Sequence edits in a minibinder directed at a META domain-containing protein

The target is a META domain-containing protein from Alphaproteobacteria.

Target sequence: MQEGEWKVVSLGGQNVVTGSPATLLFSEDGQVSGNASCNRLVASYTVRGSEISITPGGTTMMMCPPELMEQEQKMMGLLQAVDTYRIDESGALVLGREAGKQIIARR

Starting binder sequence: MRLEIYDKNGNLLSAVRLSDAKYENGKIILSEKDLKEIRDFLKKVKEKYFPDQKMYLTNDYIRFLAQSALNGGLRIEDKDGDYFTARFVKD

Backbone model:
């Protein structure tokens, strides 16, 4: 999951809005960064087998149109809650176990 | 525990005391009462310093913001790039 920038395509079972800027980049030094749909985010992460823990480290609080603000709040909530990761057969990054509480991203 | 807001020059602008907030294993733990206190506080900060912007804060969003503030990375920005920072301090 540490190679390349992941483009988020689904949050909690719903496709991202058209033209969504949402991304995640996992670095080898244990940081994840990206665009949370409106604001930048940074966090730390740890991985043990298929288990992942993501701890917020920073964000901005700009205001964007309501659709992006709703999506951002959902993305930030899910990031803090996910506890597993996998790369599925299509090559997608799947964060979280429960289909209604997952983040799905492609590169 | 208090949540403090500073301008970009480091001057303290405002603060709120949280009833139940605690720090465990690198994470901020917030009760429902703490979440309400933070929400009300951030709305007042926004009304005073960014009055033309509407703010919608879910509990999950507040948890992300609070954890970011604990780790020193929360910036409350306007559209022009001016900003405040926030941090937690122990009483």
């Amino acid at each position: 999951m540490q190679e390349g920038e992941w483009k988020v395509v689904s949050l909690g079972g719903q496709n991202v809005v058209t033209g969504s800027p949402a991304t995640l980049l996992f670095s080898e030094d244990g940081q994840v960064s990206g665009n949370a749909s409106c604001n930048r985010l940074v966090a730390s992460y740890t991985v043990r087998g298929s288990e992942i823990s993501i701890t917020p480290g920073g964000t901005t609080m700009m205001m964007c149109p309501p659709e992006l603000m709703e999506q951002e709040q959902k993305m930030m909530g899910l990031l803090q809650a996910v506890d597993t990761y996998r790369i599925d057969e299509s090559g997608a990054l799947v964060l979280g176990r429960e289909a209604g509480k997952q983040i799905i991203a492609r590169r | 525990m208090r949540l403090e807001i500073y301008d970009k020059n480091g001057n303290l602008l405002s603060a709120v005391r949280l009833s139940d907030a605690k720090y465990e294993n690198g994470k901020i733990i917030l009760s429902e009462k703490d979440l309400k206190e933070i929400r009300d506080f951030l709305k007042k900060v926004k009304e005073k310093y960014f009055p033309d912007q509407k703010m919608y804060l879910t509990n999950d969003y507040i948890r992300f913001l609070a954890q970011s503030a604990l780790n020193g990375g929360l910036r409350i920005e306007d559209k022009d790039g001016d900003y405040f920072t926030a941090r937690f301090v122990k009483d």

All structures and binding changes described here are computed predictions, not laboratory measurements.

(1) The mutant with tryptophan in place of Tyr61, set against the starting sequence, is predicted to be a much weaker binder. From the binder's second helix, the tyrosine hydrogen-bonds to target Glu72 and rests against Gln73 and Met76 on the target helix. The mutant has no reliable bound model, suggesting that the larger indole fits this site poorly. The starting sequence remains the parent.

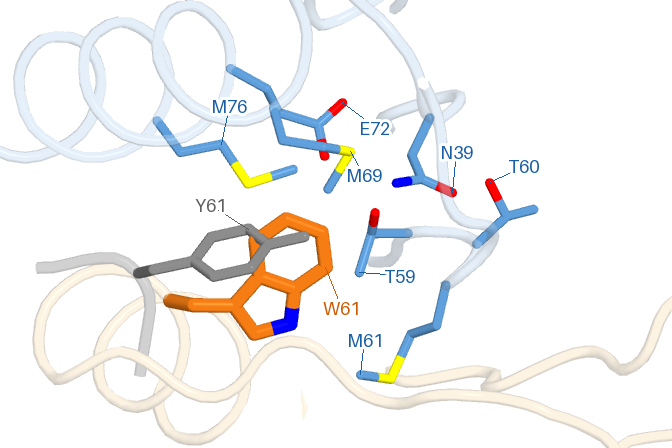
Tryptophan (orange) in place of Tyr61 (gray), with target residues in blue, including Met61, Glu72 and Met76. Only one of the repeated predictions is pictured each time, with dashes for its possible hydrogen bonds; only those that persist from model to model count as bonds in the text.

(2) Isoleucine in place of Leu57 brings a predicted gain in affinity. This binder loop residue is peripheral: leucine grazes target Met61 and Gln73, and isoleucine only Gln73. Elsewhere, binder Glu77 gains a backbone hydrogen bond with target Met61, so the benefit may be indirect. The mutant becomes the parent sequence.

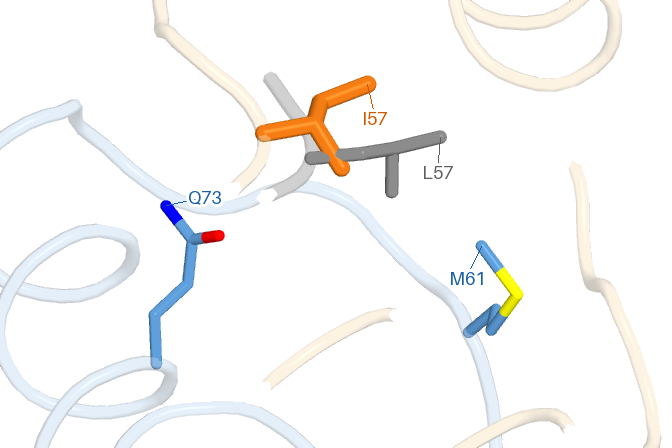
Isoleucine in place of Leu57, with target Met61 and Gln73.

(3) Applied to the parent sequence, arginine in place of Tyr61 strongly disfavors predicted binding. The tyrosine lies against target Gln73 and Met76, whereas the mutant cannot be placed with confidence. Although arginine could in principle pair with target Glu72, its flexible, charged chain is probably a poor substitute for a flat ring. The edit is dropped.

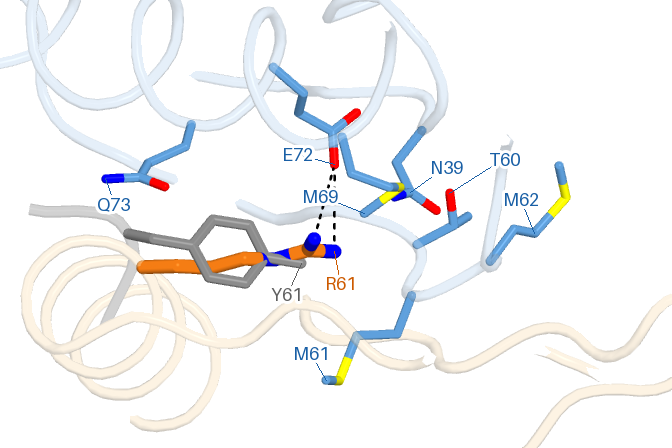
Arginine in place of Tyr61, with target residues including Met69, Glu72 and Gln73.

(4) With tryptophan in place of Tyr61, now alongside Ile57, modelled engagement of the target falls sharply from that of the parent sequence. The tyrosine's contacts with target Gln73 and Met76 again give way to an uncertain complex. Aromatic character alone appears insufficient here, and the parent is retained.

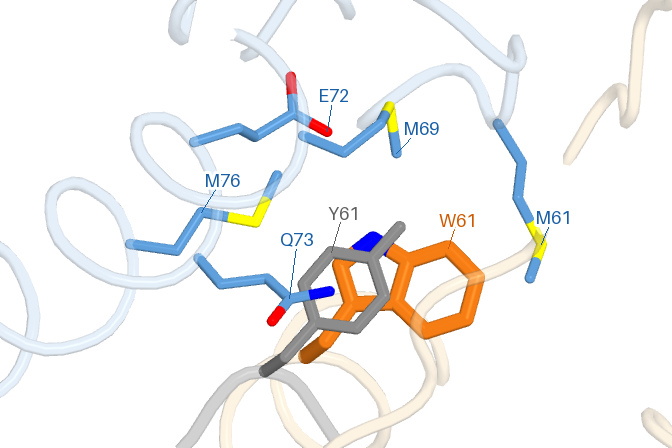
Tryptophan in place of Tyr61, with target residues including Glu72, Gln73 and Met76.

(5) Histidine in place of Asp60 is considered next, and it greatly harms predicted binding. The aspartate, in the binder's second helix, sits against target Gly77 and makes a backbone-mediated hydrogen bond with Gln80. No dependable complex emerges with histidine. A glycine lets a partner helix approach closely, and the ring may be too bulky for that approach. The edit is discarded.

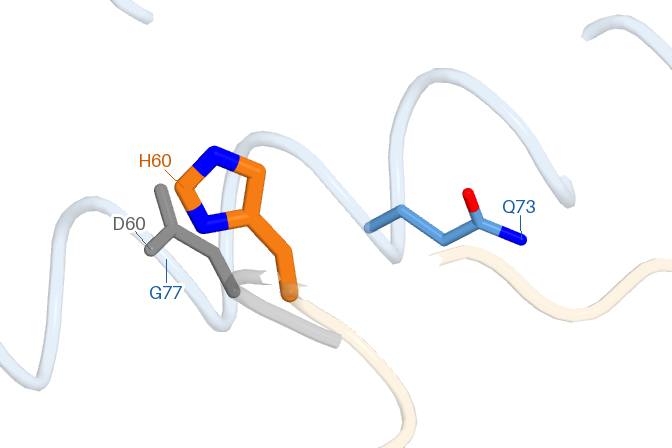
Histidine in place of Asp60, with target Gln73 and Gly77.

(6) For the mutant with asparagine in place of Leu42, computed binding is much stronger than that of the parent sequence. The leucine, in the binder's first helix, has no persistent target contact, and the asparagine only brushes target Met61. Binder Met55 gains contact with target Met63, while the backbone bond from binder Glu77 to target Met61 disappears. These small shifts do not readily explain so large a gain. The mutant becomes the parent sequence.

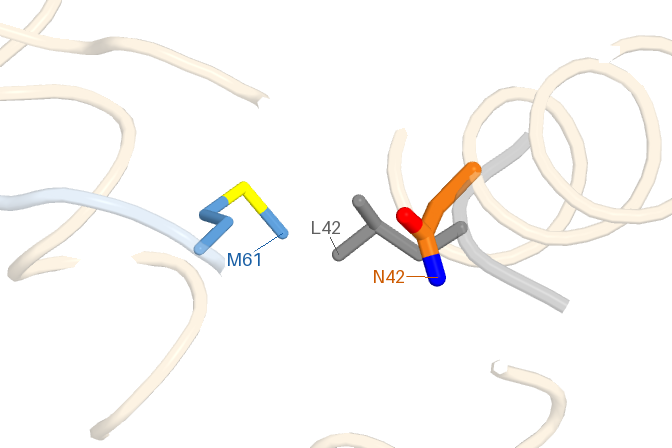
Asparagine in place of Leu42, with target Met61.

(7) The mutant with isoleucine in place of Phe64 and methionine in place of Gln67 is expected to be a far weaker binder than the parent sequence. Both positions lie in the binder's second helix. Phe64 reaches across target Leu41, Pro56, Thr59, Met76 and Gln80, bridging strand and helix, while Gln67 meets target Thr55 and Pro56. The mutant has no credible bound arrangement. Isoleucine may underfill the ring's largely nonpolar site, but the two effects cannot be separated. Neither edit is kept.

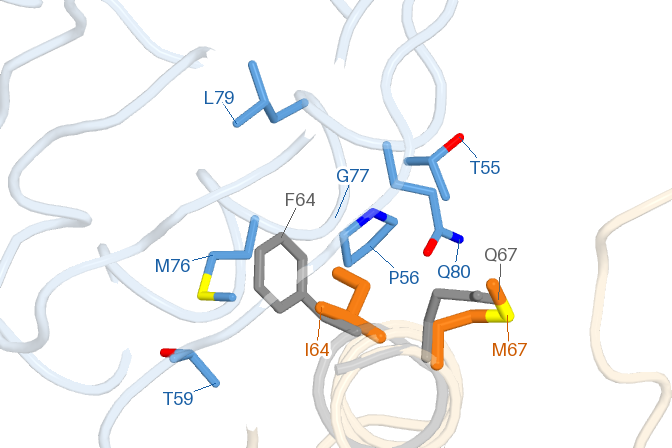
Isoleucine in place of Phe64 and methionine in place of Gln67, with target residues including Thr55, Pro56, Thr59 and Met76.

(8) Glutamate in place of Tyr23, together with asparagine in place of Glu77, gives a predicted rise in affinity. Binder position 23, in the third strand, makes no lasting target contact before or after. In the fifth strand, Glu77 touches target Thr60, and the shorter, neutral asparagine touches both Thr60 and Met62. The added contact could contribute, although neither edit is tested alone. Both pass into the parent sequence.

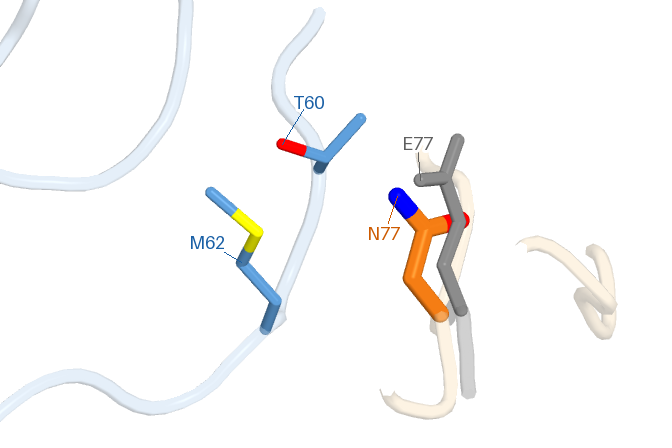
Asparagine in place of Glu77, with target Thr60 and Met62.

(9) Introduced into the parent sequence, phenylalanine in place of Leu65 heavily disfavors computed binding. The leucine, in the binder's second helix, makes a nonpolar contact with target Met61, and the mutant's position on the target is unresolved. Aromatic rings often pair well with methionine, so limited room is a likelier cause than mismatched chemistry. Leucine stays.

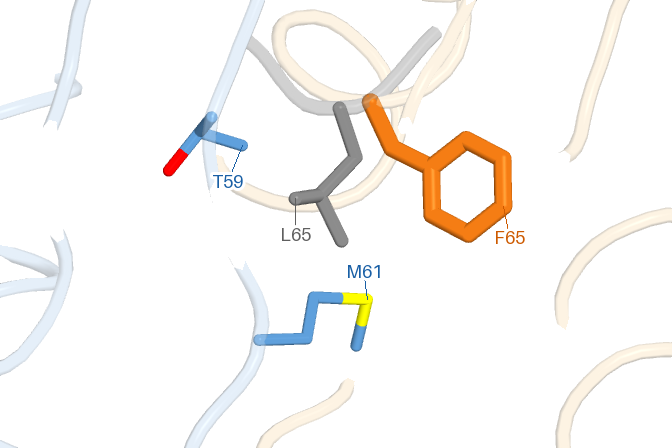
Phenylalanine in place of Leu65, with target Thr59 and Met61.

(10) With aspartate in place of Met55, predicted engagement of the target declines steeply. The binder's loop methionine nestles against target Met63 and Met69, whereas aspartate holds no stable contact. Binder Lys27 also loses target Thr55, and binder Leu74 loses target Thr59. A short, charged side chain seems ill suited to this methionine-rich patch, and the edit is rejected.

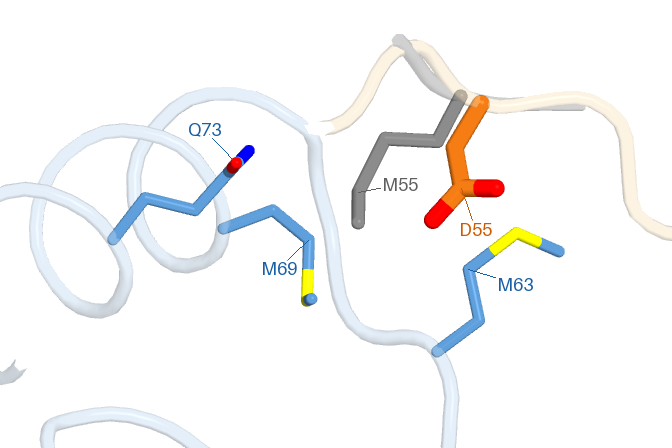
Aspartate in place of Met55, with target Met63, Met69 and Gln73.

(11) Methionine in place of Ile57 leaves predicted binding essentially unchanged. The isoleucine skims target Gln73, and the methionine skims both Gln73 and Met61. Binder Met55 gains contact with target Gln73, while binder Tyr61 loses the hydrogen bond it makes to target Glu72 in the current parent. This marginal position appears to accept either side chain, and Ile57 is retained.

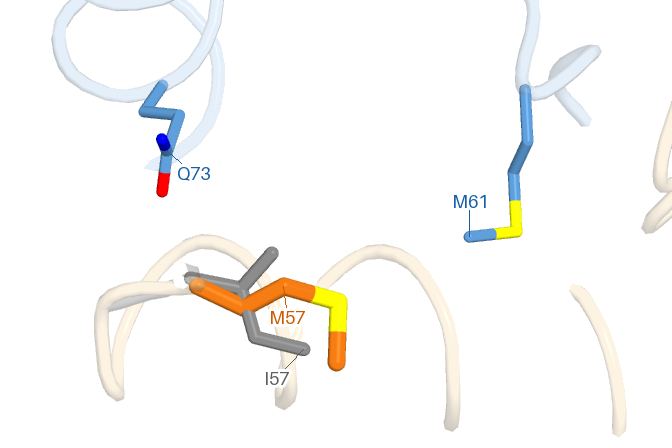
Methionine in place of Ile57, with target Met61 and Gln73.

(12) For the mutant with leucine in place of Asp60 and threonine in place of Arg63, modelled binding is far below that of the parent sequence. In the binder's second helix, Asp60 engages target Gly77 and Gln80, and Arg63 lightly touches Gln80. The mutant yields no trustworthy complex. Leucine may crowd the target helix, as proposed for histidine, but either edit could be responsible. Both are dropped.

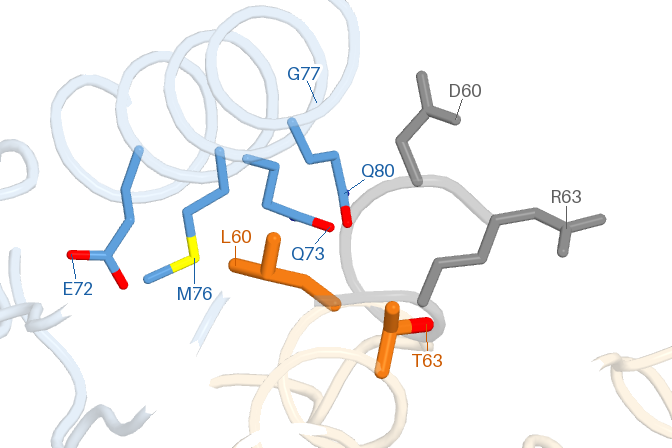
Leucine in place of Asp60 and threonine in place of Arg63, superposed on the parent's pose, with target residues including Gly77 and Gln80.

(13) The mutant with lysine in place of Leu65 and tyrosine in place of Ile76 is predicted to bind much more weakly than the parent sequence. Leu65 and Ile76, from the binder's second helix and fifth strand, both lean on target Met61. No convincing bound structure remains after the edits. Added charge, added bulk or both may disrupt the nonpolar surface that receives this methionine. The parent is unchanged.

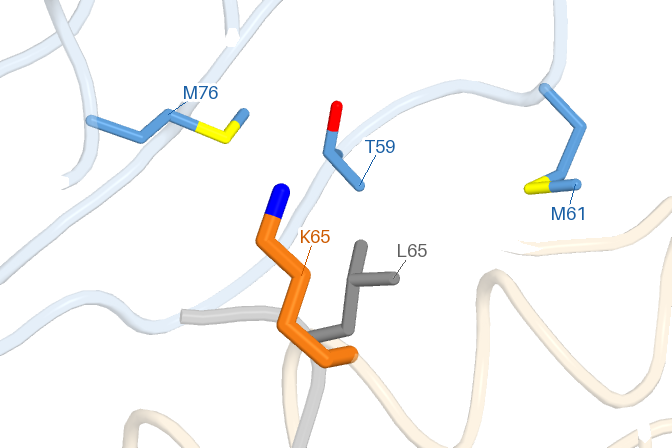
Lysine in place of Leu65, with target Thr59, Met61 and Met76.

(14) Serine in place of Gly73 brings a predicted loss of affinity. This binder loop residue shares a backbone hydrogen bond with target Thr59, and serine preserves it, so the contacts do not account for the loss. Glycine may allow a backbone conformation or close approach that a side chain hinders. Glycine is kept.

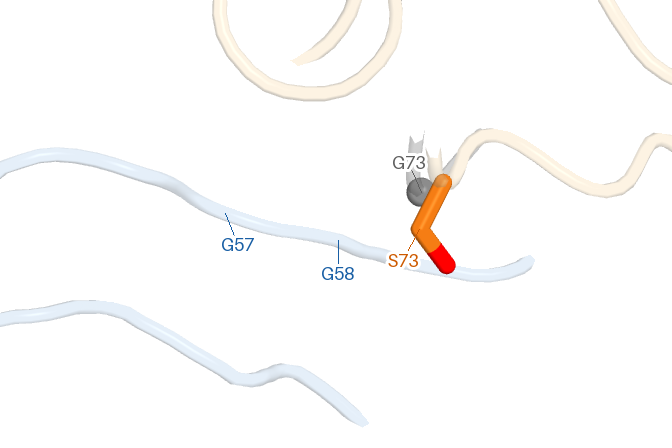
Serine in place of Gly73, with target Gly57 and Gly58.

(15) Applied to the parent sequence, asparagine in place of Arg63 strongly disfavors modelled binding. The arginine makes only glancing contact with target Gln80, yet the mutant cannot be reliably positioned. That contact hardly explains the result. Arginine favors helices more than asparagine or threonine does, so it may support the binder's second helix. The edit is not adopted.

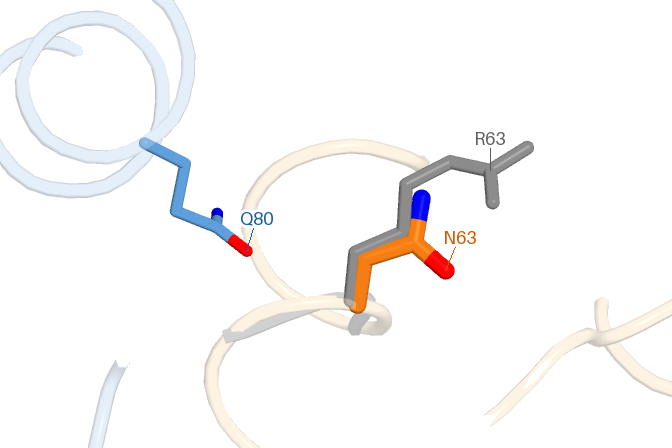
Asparagine in place of Arg63, with target Gln80.

(16) With isoleucine in place of Leu65, computed engagement of the target stays about level with that of the parent sequence. Both side chains contact target Met61. Binder Tyr61 gains contact with that methionine and loses its hydrogen bond to target Glu72. Tolerance of an isomer, but not of phenylalanine, suggests a site suited to a medium-sized aliphatic residue. Leu65 is retained.

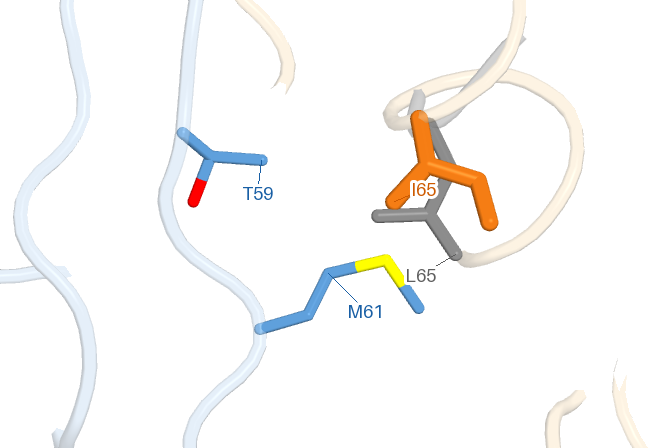
Isoleucine in place of Leu65, with target Thr59 and Met61.

(17) Tyrosine in place of Leu65, combined with tryptophan in place of Arg75, severely impairs predicted binding. In the parent, Leu65 abuts target Met61, and Arg75 in the fifth strand pairs backbone to backbone with target Thr59 and Met61. The mutant has no well-defined binding mode. Given the phenylalanine result, a ring at position 65 could suffice to explain this, leaving tryptophan's effect unknown. Neither edit is kept.

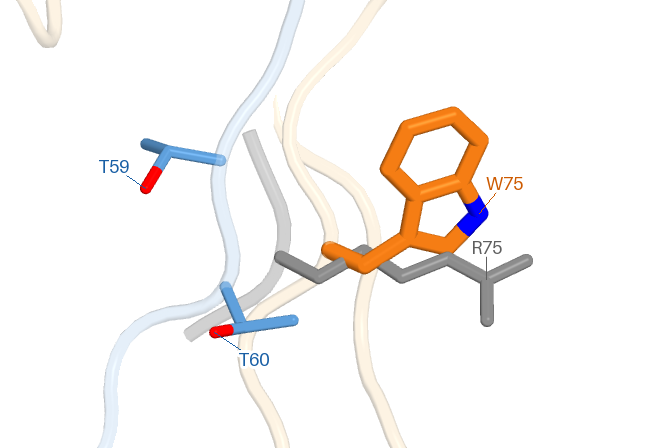
Tryptophan in place of Arg75, with target Thr59 and Thr60.

(18) For the mutant with isoleucine in place of Asn77, expected binding is on par with that of the parent sequence. The isoleucine keeps the contact with target Thr60, gives up Met62 and forms a backbone hydrogen bond with target Met61. These changes may offset one another, and the position appears to accept polar or nonpolar side chains. Asn77 stays.

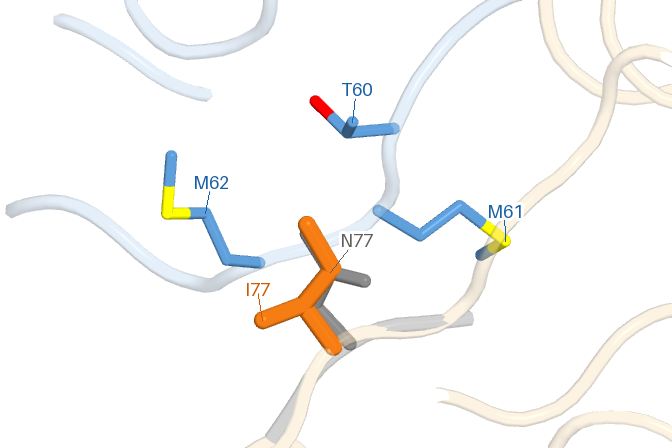
Isoleucine in place of Asn77, with target Thr60, Met61 and Met62.

The best design is mutant 8, which carries glutamate in place of Tyr23, asparagine in place of Leu42, isoleucine in place of Leu57 and asparagine in place of Glu77. It is predicted to bind much more strongly than the starting sequence, with a confidently modelled interface.

Final binder sequence: MRLEIYDKNGNLLSAVRLSDAKEENGKIILSEKDLKEIRDFNKKVKEKYFPDQKMYITNDYIRFLAQSALNGGLRINDKDGDYFTARFVKD

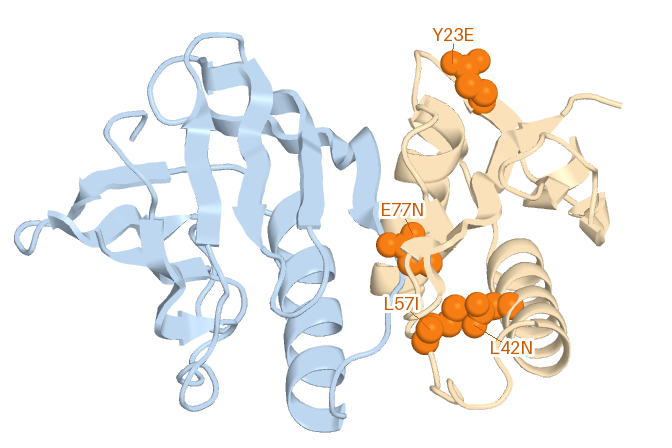
The final complex, with the target in pale blue, the binder in pale orange and side chains that differ from the start as orange spheres.

Against this target, the predictions favor a binder that lays a helix across the target's Thr55–Thr60 strand and Met69–Gln80 helix, while pairing backbone to backbone with target Thr59 and Met61 through binder Gly73 and Arg75. On the binder helix, they favor aspartate at 60, tyrosine at 61, arginine at 63 and leucine or isoleucine at 65. Phe64 makes the broadest contact, though it is never edited alone. Further hydrogen bonds, untested by edits, link binder Tyr56 and Thr58 to target Gln73, and binder Ser68 and Asn71 to the target strand's backbone. The target's methionines appear to want nonpolar partners: binder Leu65, Leu74 and Ile76 around Met61, and binder Met55 against Met63 and Met69.

The predictions disfavor histidine at binder position 60, tryptophan or arginine at 61, asparagine at 63, an aromatic ring at 65, aspartate at 55 and serine at 73. Every predicted gain instead comes from edits at or beyond the rim of the interface, the largest from asparagine at 42, with the central contact residues left in place.